Single-residue variants of a nanobody against a bacterial CHC2-type zinc finger protein

The starting design is a 115-residue nanobody (VHH) modelled against a bacterial zinc finger CHC2-type domain-containing protein. It sits across several strands of the target and the loops beside them, and all three complementarity-determining regions (CDRs) make contact. Every structure and binding effect described here is computed, and none has been measured.

Target sequence: MPDTWVTDLTHFLQDGRLHPALPGPAHRLVEHLGAIVAAVTSVEPDDPLGVRCRRRPGRKPCPGPVDGFIDPESHEICWFCVACGDNGFISNWENTLWDCRNAQSEPRH

Starting design: QLQLVESGGGLVQAGGSMRLSCAASRNITRYQTGWHRQAPGKQRELVAKINAESADYADSVKGRFTISRDNTKNTVYLQMNSLKVEDTAVYYCAAFYYLTEKDYWGQGTQVTVSS

Residues are numbered sequentially along each chain, not by an antibody scheme. In CDR1, R26 and R30 form salt bridges with target D46 and D67, respectively, while T29, Y31 and Q32 rest on target F80, P45 and P72. In CDR2, K49 pairs with target E73, and residues 51 to 53 cover a patch formed by target F69, C78, F80 and F89. CDR3 residues 96 to 99 meet target T41, P45, I70, P72, H75 and R101. Each variant makes one change to the binder and is compared with the parent, the best design up to that point.

1. L99Y replaces the CDR3 leucine that lies against target T41, I70 and R101. Predicted affinity falls sharply, and the variant cannot be placed on the target with confidence. The larger, flat ring of tyrosine may fit poorly in the space that leucine occupies.

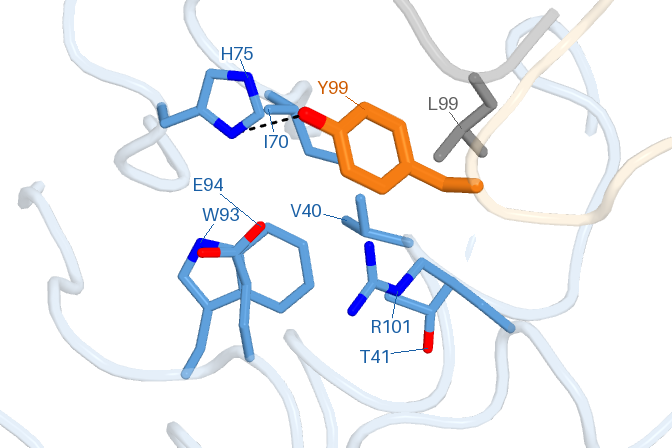
L99Y, with the old side chain in gray, the new one in orange and target residues, including T41, I70 and R101, in blue. Throughout, dashed lines are the polar contacts of just the one model drawn; the description keeps to bonds found in a majority of the models.

2. E101G removes the side chain of a CDR3 glutamate that has no consistent contact with the target. The result is a large predicted loss, with no reliable model of the complex. Direct contacts do not explain this, although glycine may loosen the loop that presents binder residues 96 to 99.

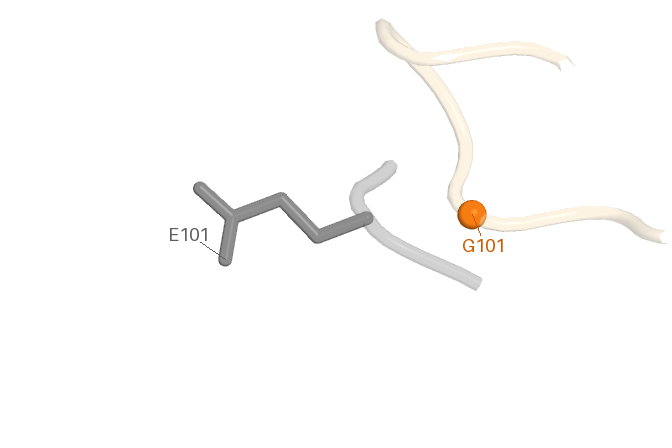
E101G, with no target residue near enough to be shown.

3. T29V exchanges a hydroxyl for a methyl group on the CDR1 residue that rests on target F80. Predicted affinity is about the same, and the parent keeps threonine. Valine only grazes target D67 and F80. The two side chains are similar in shape, which suggests that the hydroxyl adds little here.

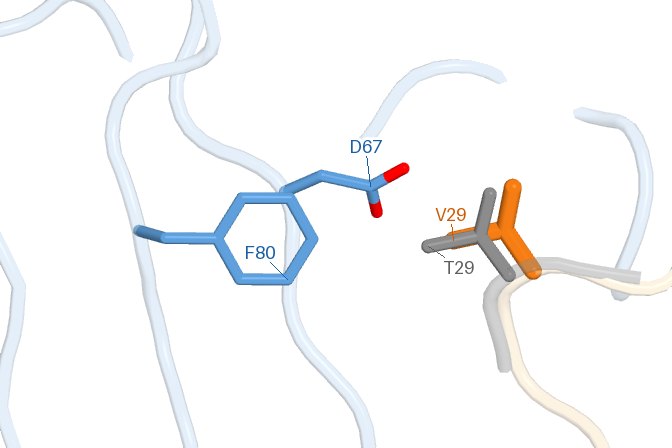
T29V beside target D67 and F80.

4. A52P puts proline in place of the CDR2 alanine that touches target F69 and F80. Predicted affinity rises, and this variant becomes the parent. Proline meets the same two rings. Elsewhere, binder Q32 gains contact with target F69 as binder R30 loses it, and binder Y98 reaches target W93. Proline may offer the phenylalanines more nonpolar surface while restraining the CDR2 backbone.

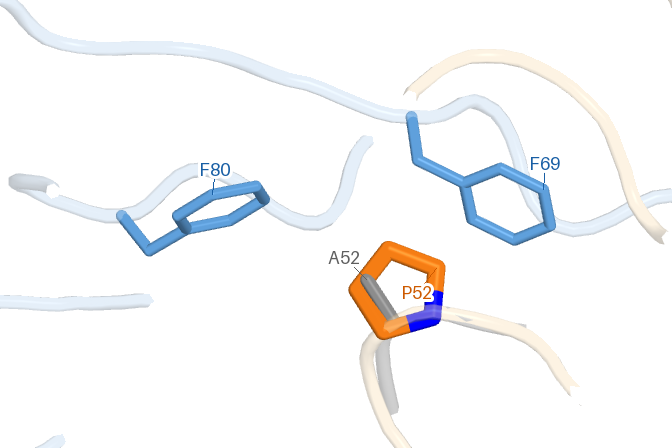
A52P with target F69 and F80.

5. R30K alters the CDR1 arginine that pairs with target D67, lies against target P45 and L49, and donates hydrogen bonds to the target backbone at E44, P45 and D47. A large predicted loss follows, and no dependable binding position emerges. Positive charge alone appears insufficient, probably because the single amine of lysine cannot span as many acceptors as the broad guanidinium group of arginine.

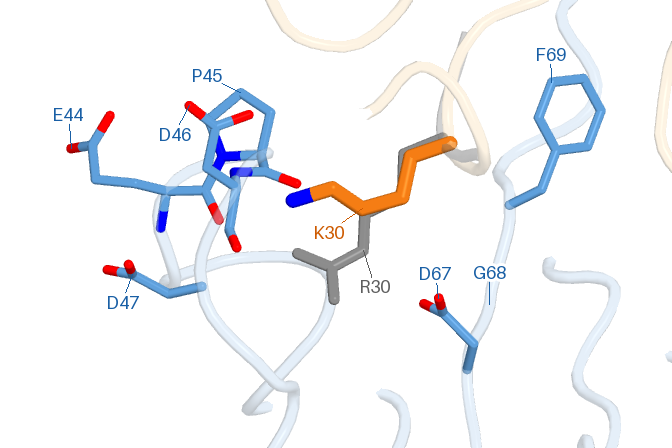
R30K laid onto the parent's pose, with target residues including E44, P45, D47 and D67.

6. R30S places a short, neutral side chain at the same position, where arginine links the target's E44 to D47 loop with D67. Predicted affinity falls steeply, leaving the placement of the binder uncertain. Serine can form hydrogen bonds but presumably cannot reach these partners. Together with the lysine result, this points to a need for both the length and the head group of arginine.

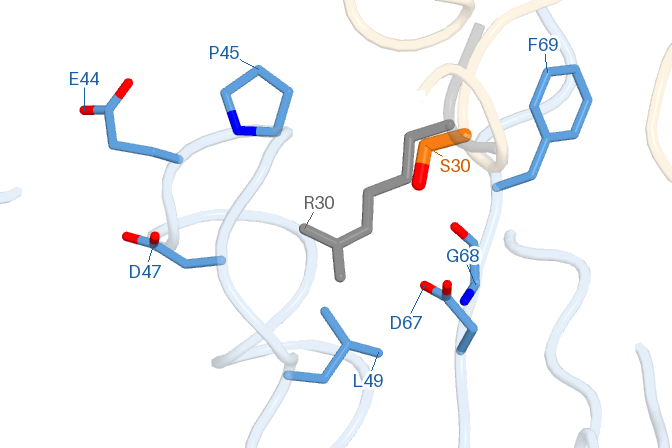
R30S laid onto the parent's pose, with target residues including E44, P45, D47, L49 and D67.

7. R26K changes the CDR1 arginine that lies against target D46 and forms a salt bridge with it. There is no appreciable predicted gain or loss, so R26 stays. Lysine still touches target D46, but without the salt bridge. That ion pair seems to contribute little compared with the network around binder R30.

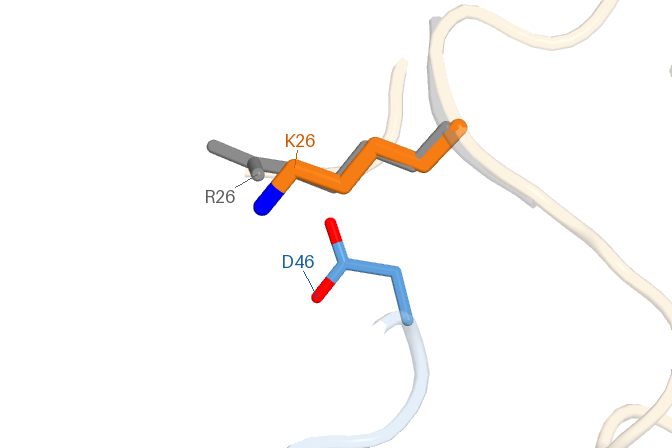
R26K next to target D46.

8. E53F substitutes phenylalanine for the CDR2 glutamate that contacts target C78 and F89 in the parent. The change brings a predicted gain and is carried forward with A52P. The ring keeps both contacts and adds target F80 and N87. This largely nonpolar strand surface probably suits an aromatic ring better than a carboxylate, which is costly to withdraw from water.

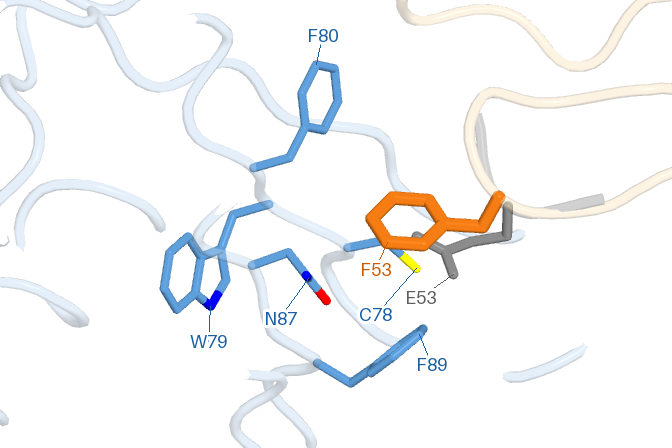
E53F among target C78, W79, F80, N87 and F89.

9. Y97W enlarges the CDR3 aromatic residue that rests on target P45. The predicted loss is large. Tryptophan still touches P45, but binder R30 no longer lies against that proline, and target F69 loses binder Q32 while picking up binder R30 and F53. The bulkier indole may shift the way neighbouring residues settle on the target.

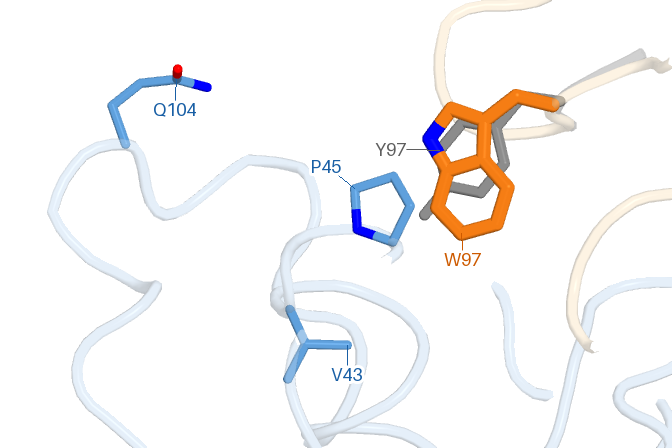
Y97W with target V43, P45 and Q104.

10. L99R introduces a long, charged side chain where the CDR3 leucine meets target T41, I70 and R101. Predicted affinity falls far below that of the parent. Arginine keeps target T41, hydrogen bonds to the backbone of target V43 and forms a salt bridge with target E44, but it gives up I70 and R101. Among other shifts, binder Y98 loses its hydrogen bond to target H75. The new polar bonds apparently do not repay the lost packing, and both changes at this position suggest a preference for a compact aliphatic residue.

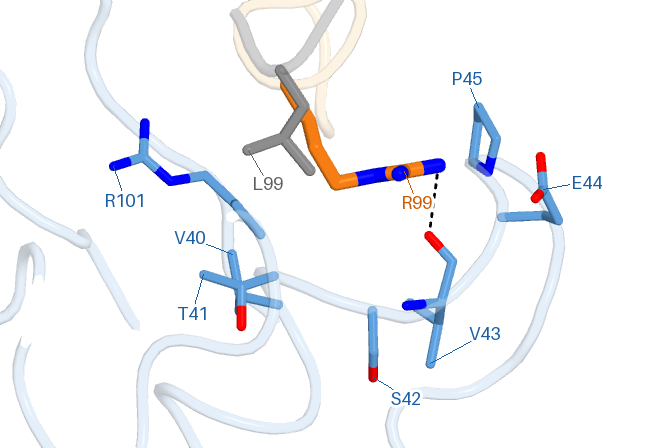
L99R with target residues including T41, V43, E44 and R101.

11. Q32V shortens the CDR1 residue that spans target F69 and P72. Predicted affinity falls. Valine retains only P72, while binder R30 and F53 come into contact with target F69, and R30 stops packing against target P45. The reach of glutamine is probably what lets one side chain cover both target residues.

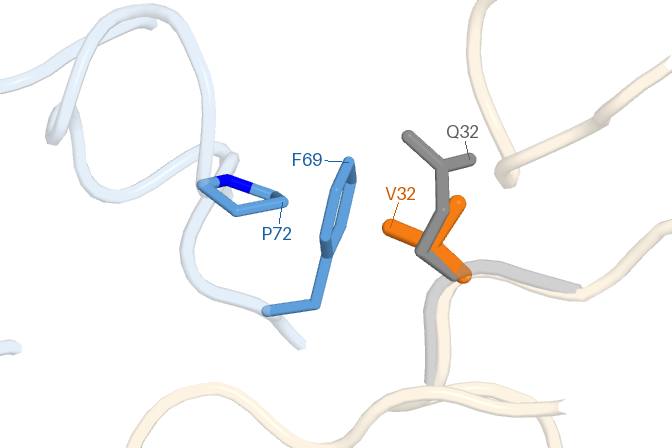
Q32V near target F69 and P72.

12. F96V trades the CDR3 phenylalanine on target P72 for a small, branched residue. This gives a large predicted loss. Valine still touches P72, but the hydrogen bond from binder Y98 to target H75 is gone, and target F69 contacts binder R30 and F53 in place of Q32. The ring may both cover the proline and help position the rest of CDR3.

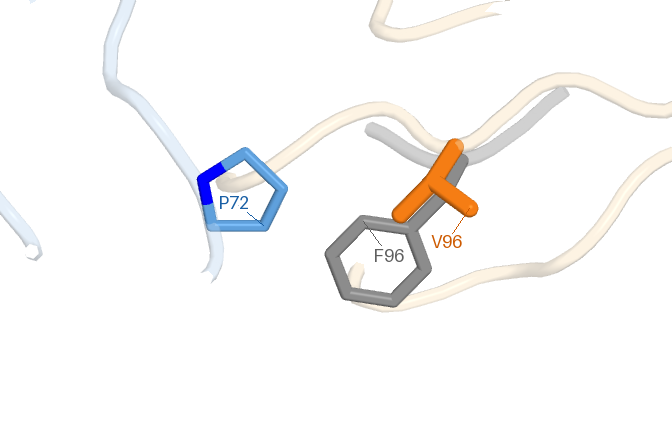
F96V beside target P72.

13. Y97S keeps a hydroxyl but removes the CDR3 ring that lies on target P45. Predicted affinity falls markedly, and the modelling yields no trustworthy arrangement of the two proteins. Aromatic rings often pack well against proline, so loss of that surface is a plausible cause.

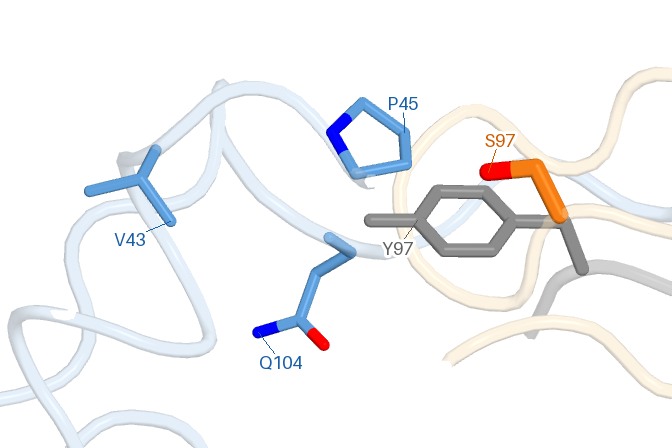
Y97S with target V43, P45 and Q104.

14. Y97I replaces the same tyrosine on target P45 with a branched aliphatic residue. The predicted loss is again large, and the binder has no well-defined position. Hydrophobic character alone seems inadequate. With tryptophan and serine also disfavored, the site appears to depend on the particular size and shape of tyrosine.

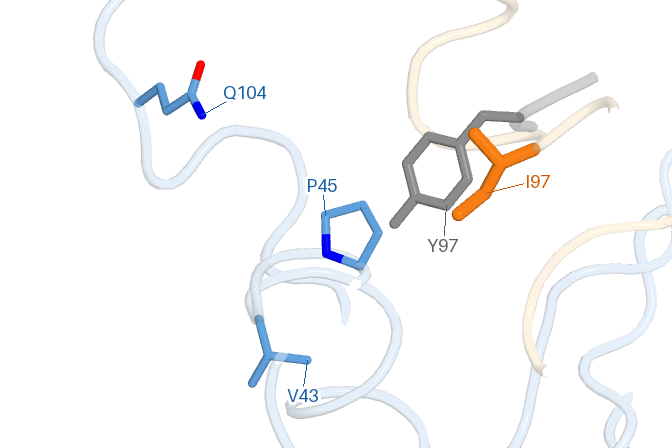
Y97I with target V43, P45 and Q104.

15. Y98R changes the CDR3 tyrosine that, in the parent, contacts target I70, P72, H75 and W93 and hydrogen bonds to target H75 and E94. Predicted affinity falls by a wide margin, and the complex is too uncertain for new contacts to be assigned. A flexible, charged side chain probably cannot reproduce this combination of ring packing and directed hydrogen bonds.

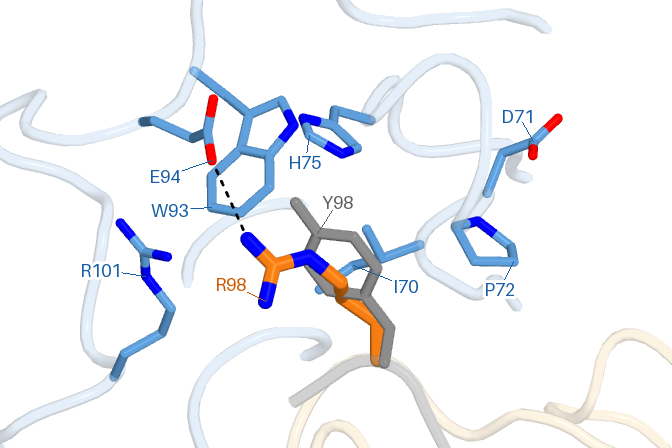
Y98R with target residues including I70, P72, H75, W93 and E94.

16. N51I puts a nonpolar residue in place of the CDR2 asparagine that touches target F69. Predicted affinity is essentially unchanged, and the change is not kept. Isoleucine also contacts F69, while binder T29 gains target D67 and binder F53 loses target F89. Added hydrophobicity appears to offer no net benefit here.

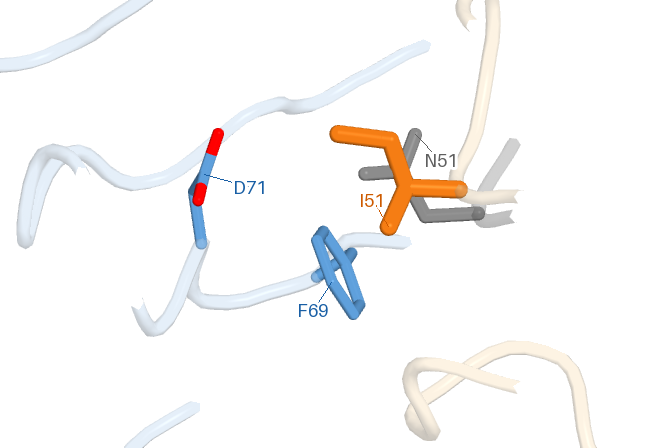
N51I near target F69 and D71.

17. Y31M swaps the CDR1 tyrosine on target P45 for a flexible methionine. The variant is roughly level with the parent in predicted affinity, so tyrosine remains. Methionine keeps the P45 contact, which binder R26 gains as binder R30 ceases to pack there, and binder N27 reaches target D46. Position 31 thus seems not to require a ring, although it touches the same proline as binder Y97.

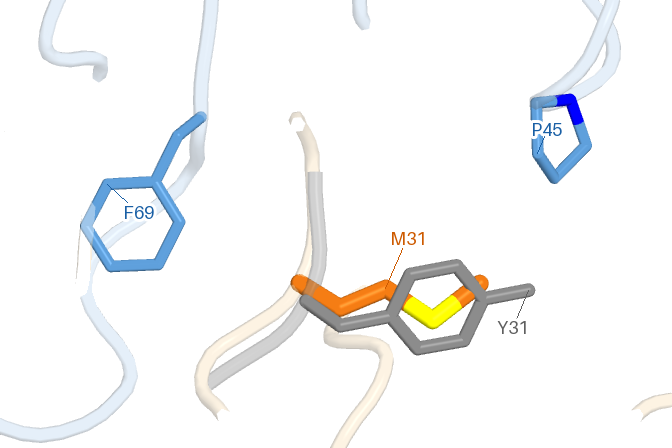
Y31M with target P45 and F69.

18. I28L moves the branch point of a CDR1 side chain that makes no persistent contact with the target. Predicted affinity rises, and the change is kept. Leucine has no persistent target contact either, so the interface offers no direct explanation. It may improve packing within the binder and help support the loop that carries R30.

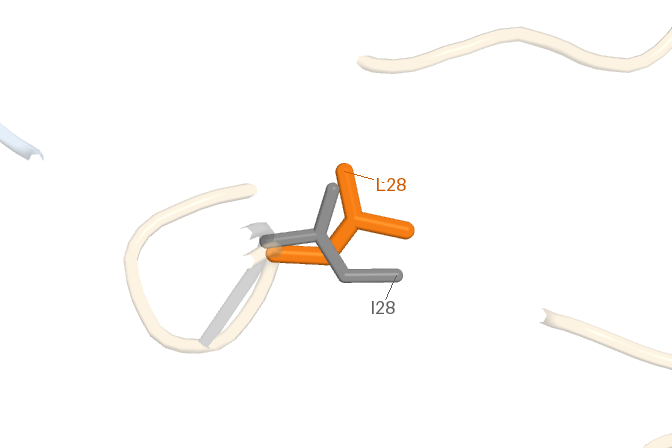
I28L, with no target residue near enough to be shown.

The best design overall is variant 18, which combines I28L, A52P and E53F. Its predicted affinity is far above that of the starting design, and its interface is modelled with moderate confidence.

Final design: QLQLVESGGGLVQAGGSMRLSCAASRNLTRYQTGWHRQAPGKQRELVAKINPFSADYADSVKGRFTISRDNTKNTVYLQMNSLKVEDTAVYYCAAFYYLTEKDYWGQGTQVTVSS

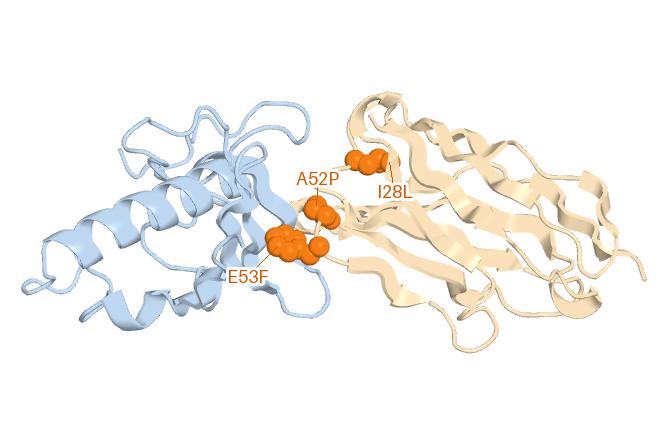
The final complex, with the target in pale blue, the binder in pale orange and the side chains changed by I28L, A52P and E53F as orange spheres.

Against this target, the predictions favor a binder anchored by R30 and by CDR3 residues 96 to 99. Arginine at position 30 joins target D67 to the backbone of the target's E44 to D47 loop. In CDR3, the preferred side chains are phenylalanine at 96 on target P72, tyrosine at 97 on target P45, tyrosine at 98 for packing and hydrogen bonds around target H75, and leucine at 99 against target T41 and I70. Glutamine at 32 is favored for spanning target F69 and P72. The target's nonpolar patch of F69, C78, F80 and F89 is best served by proline at 52 and phenylalanine at 53, and leucine is preferred at 28 despite having no steady contact. Binder positions 26, 29, 31 and 51 each tolerate the one alternative tried. The predictions argue against replacing R30 even with lysine, shortening Q32, resizing the CDR3 contact residues, placing arginine at 98 or 99, or introducing glycine at binder position 101.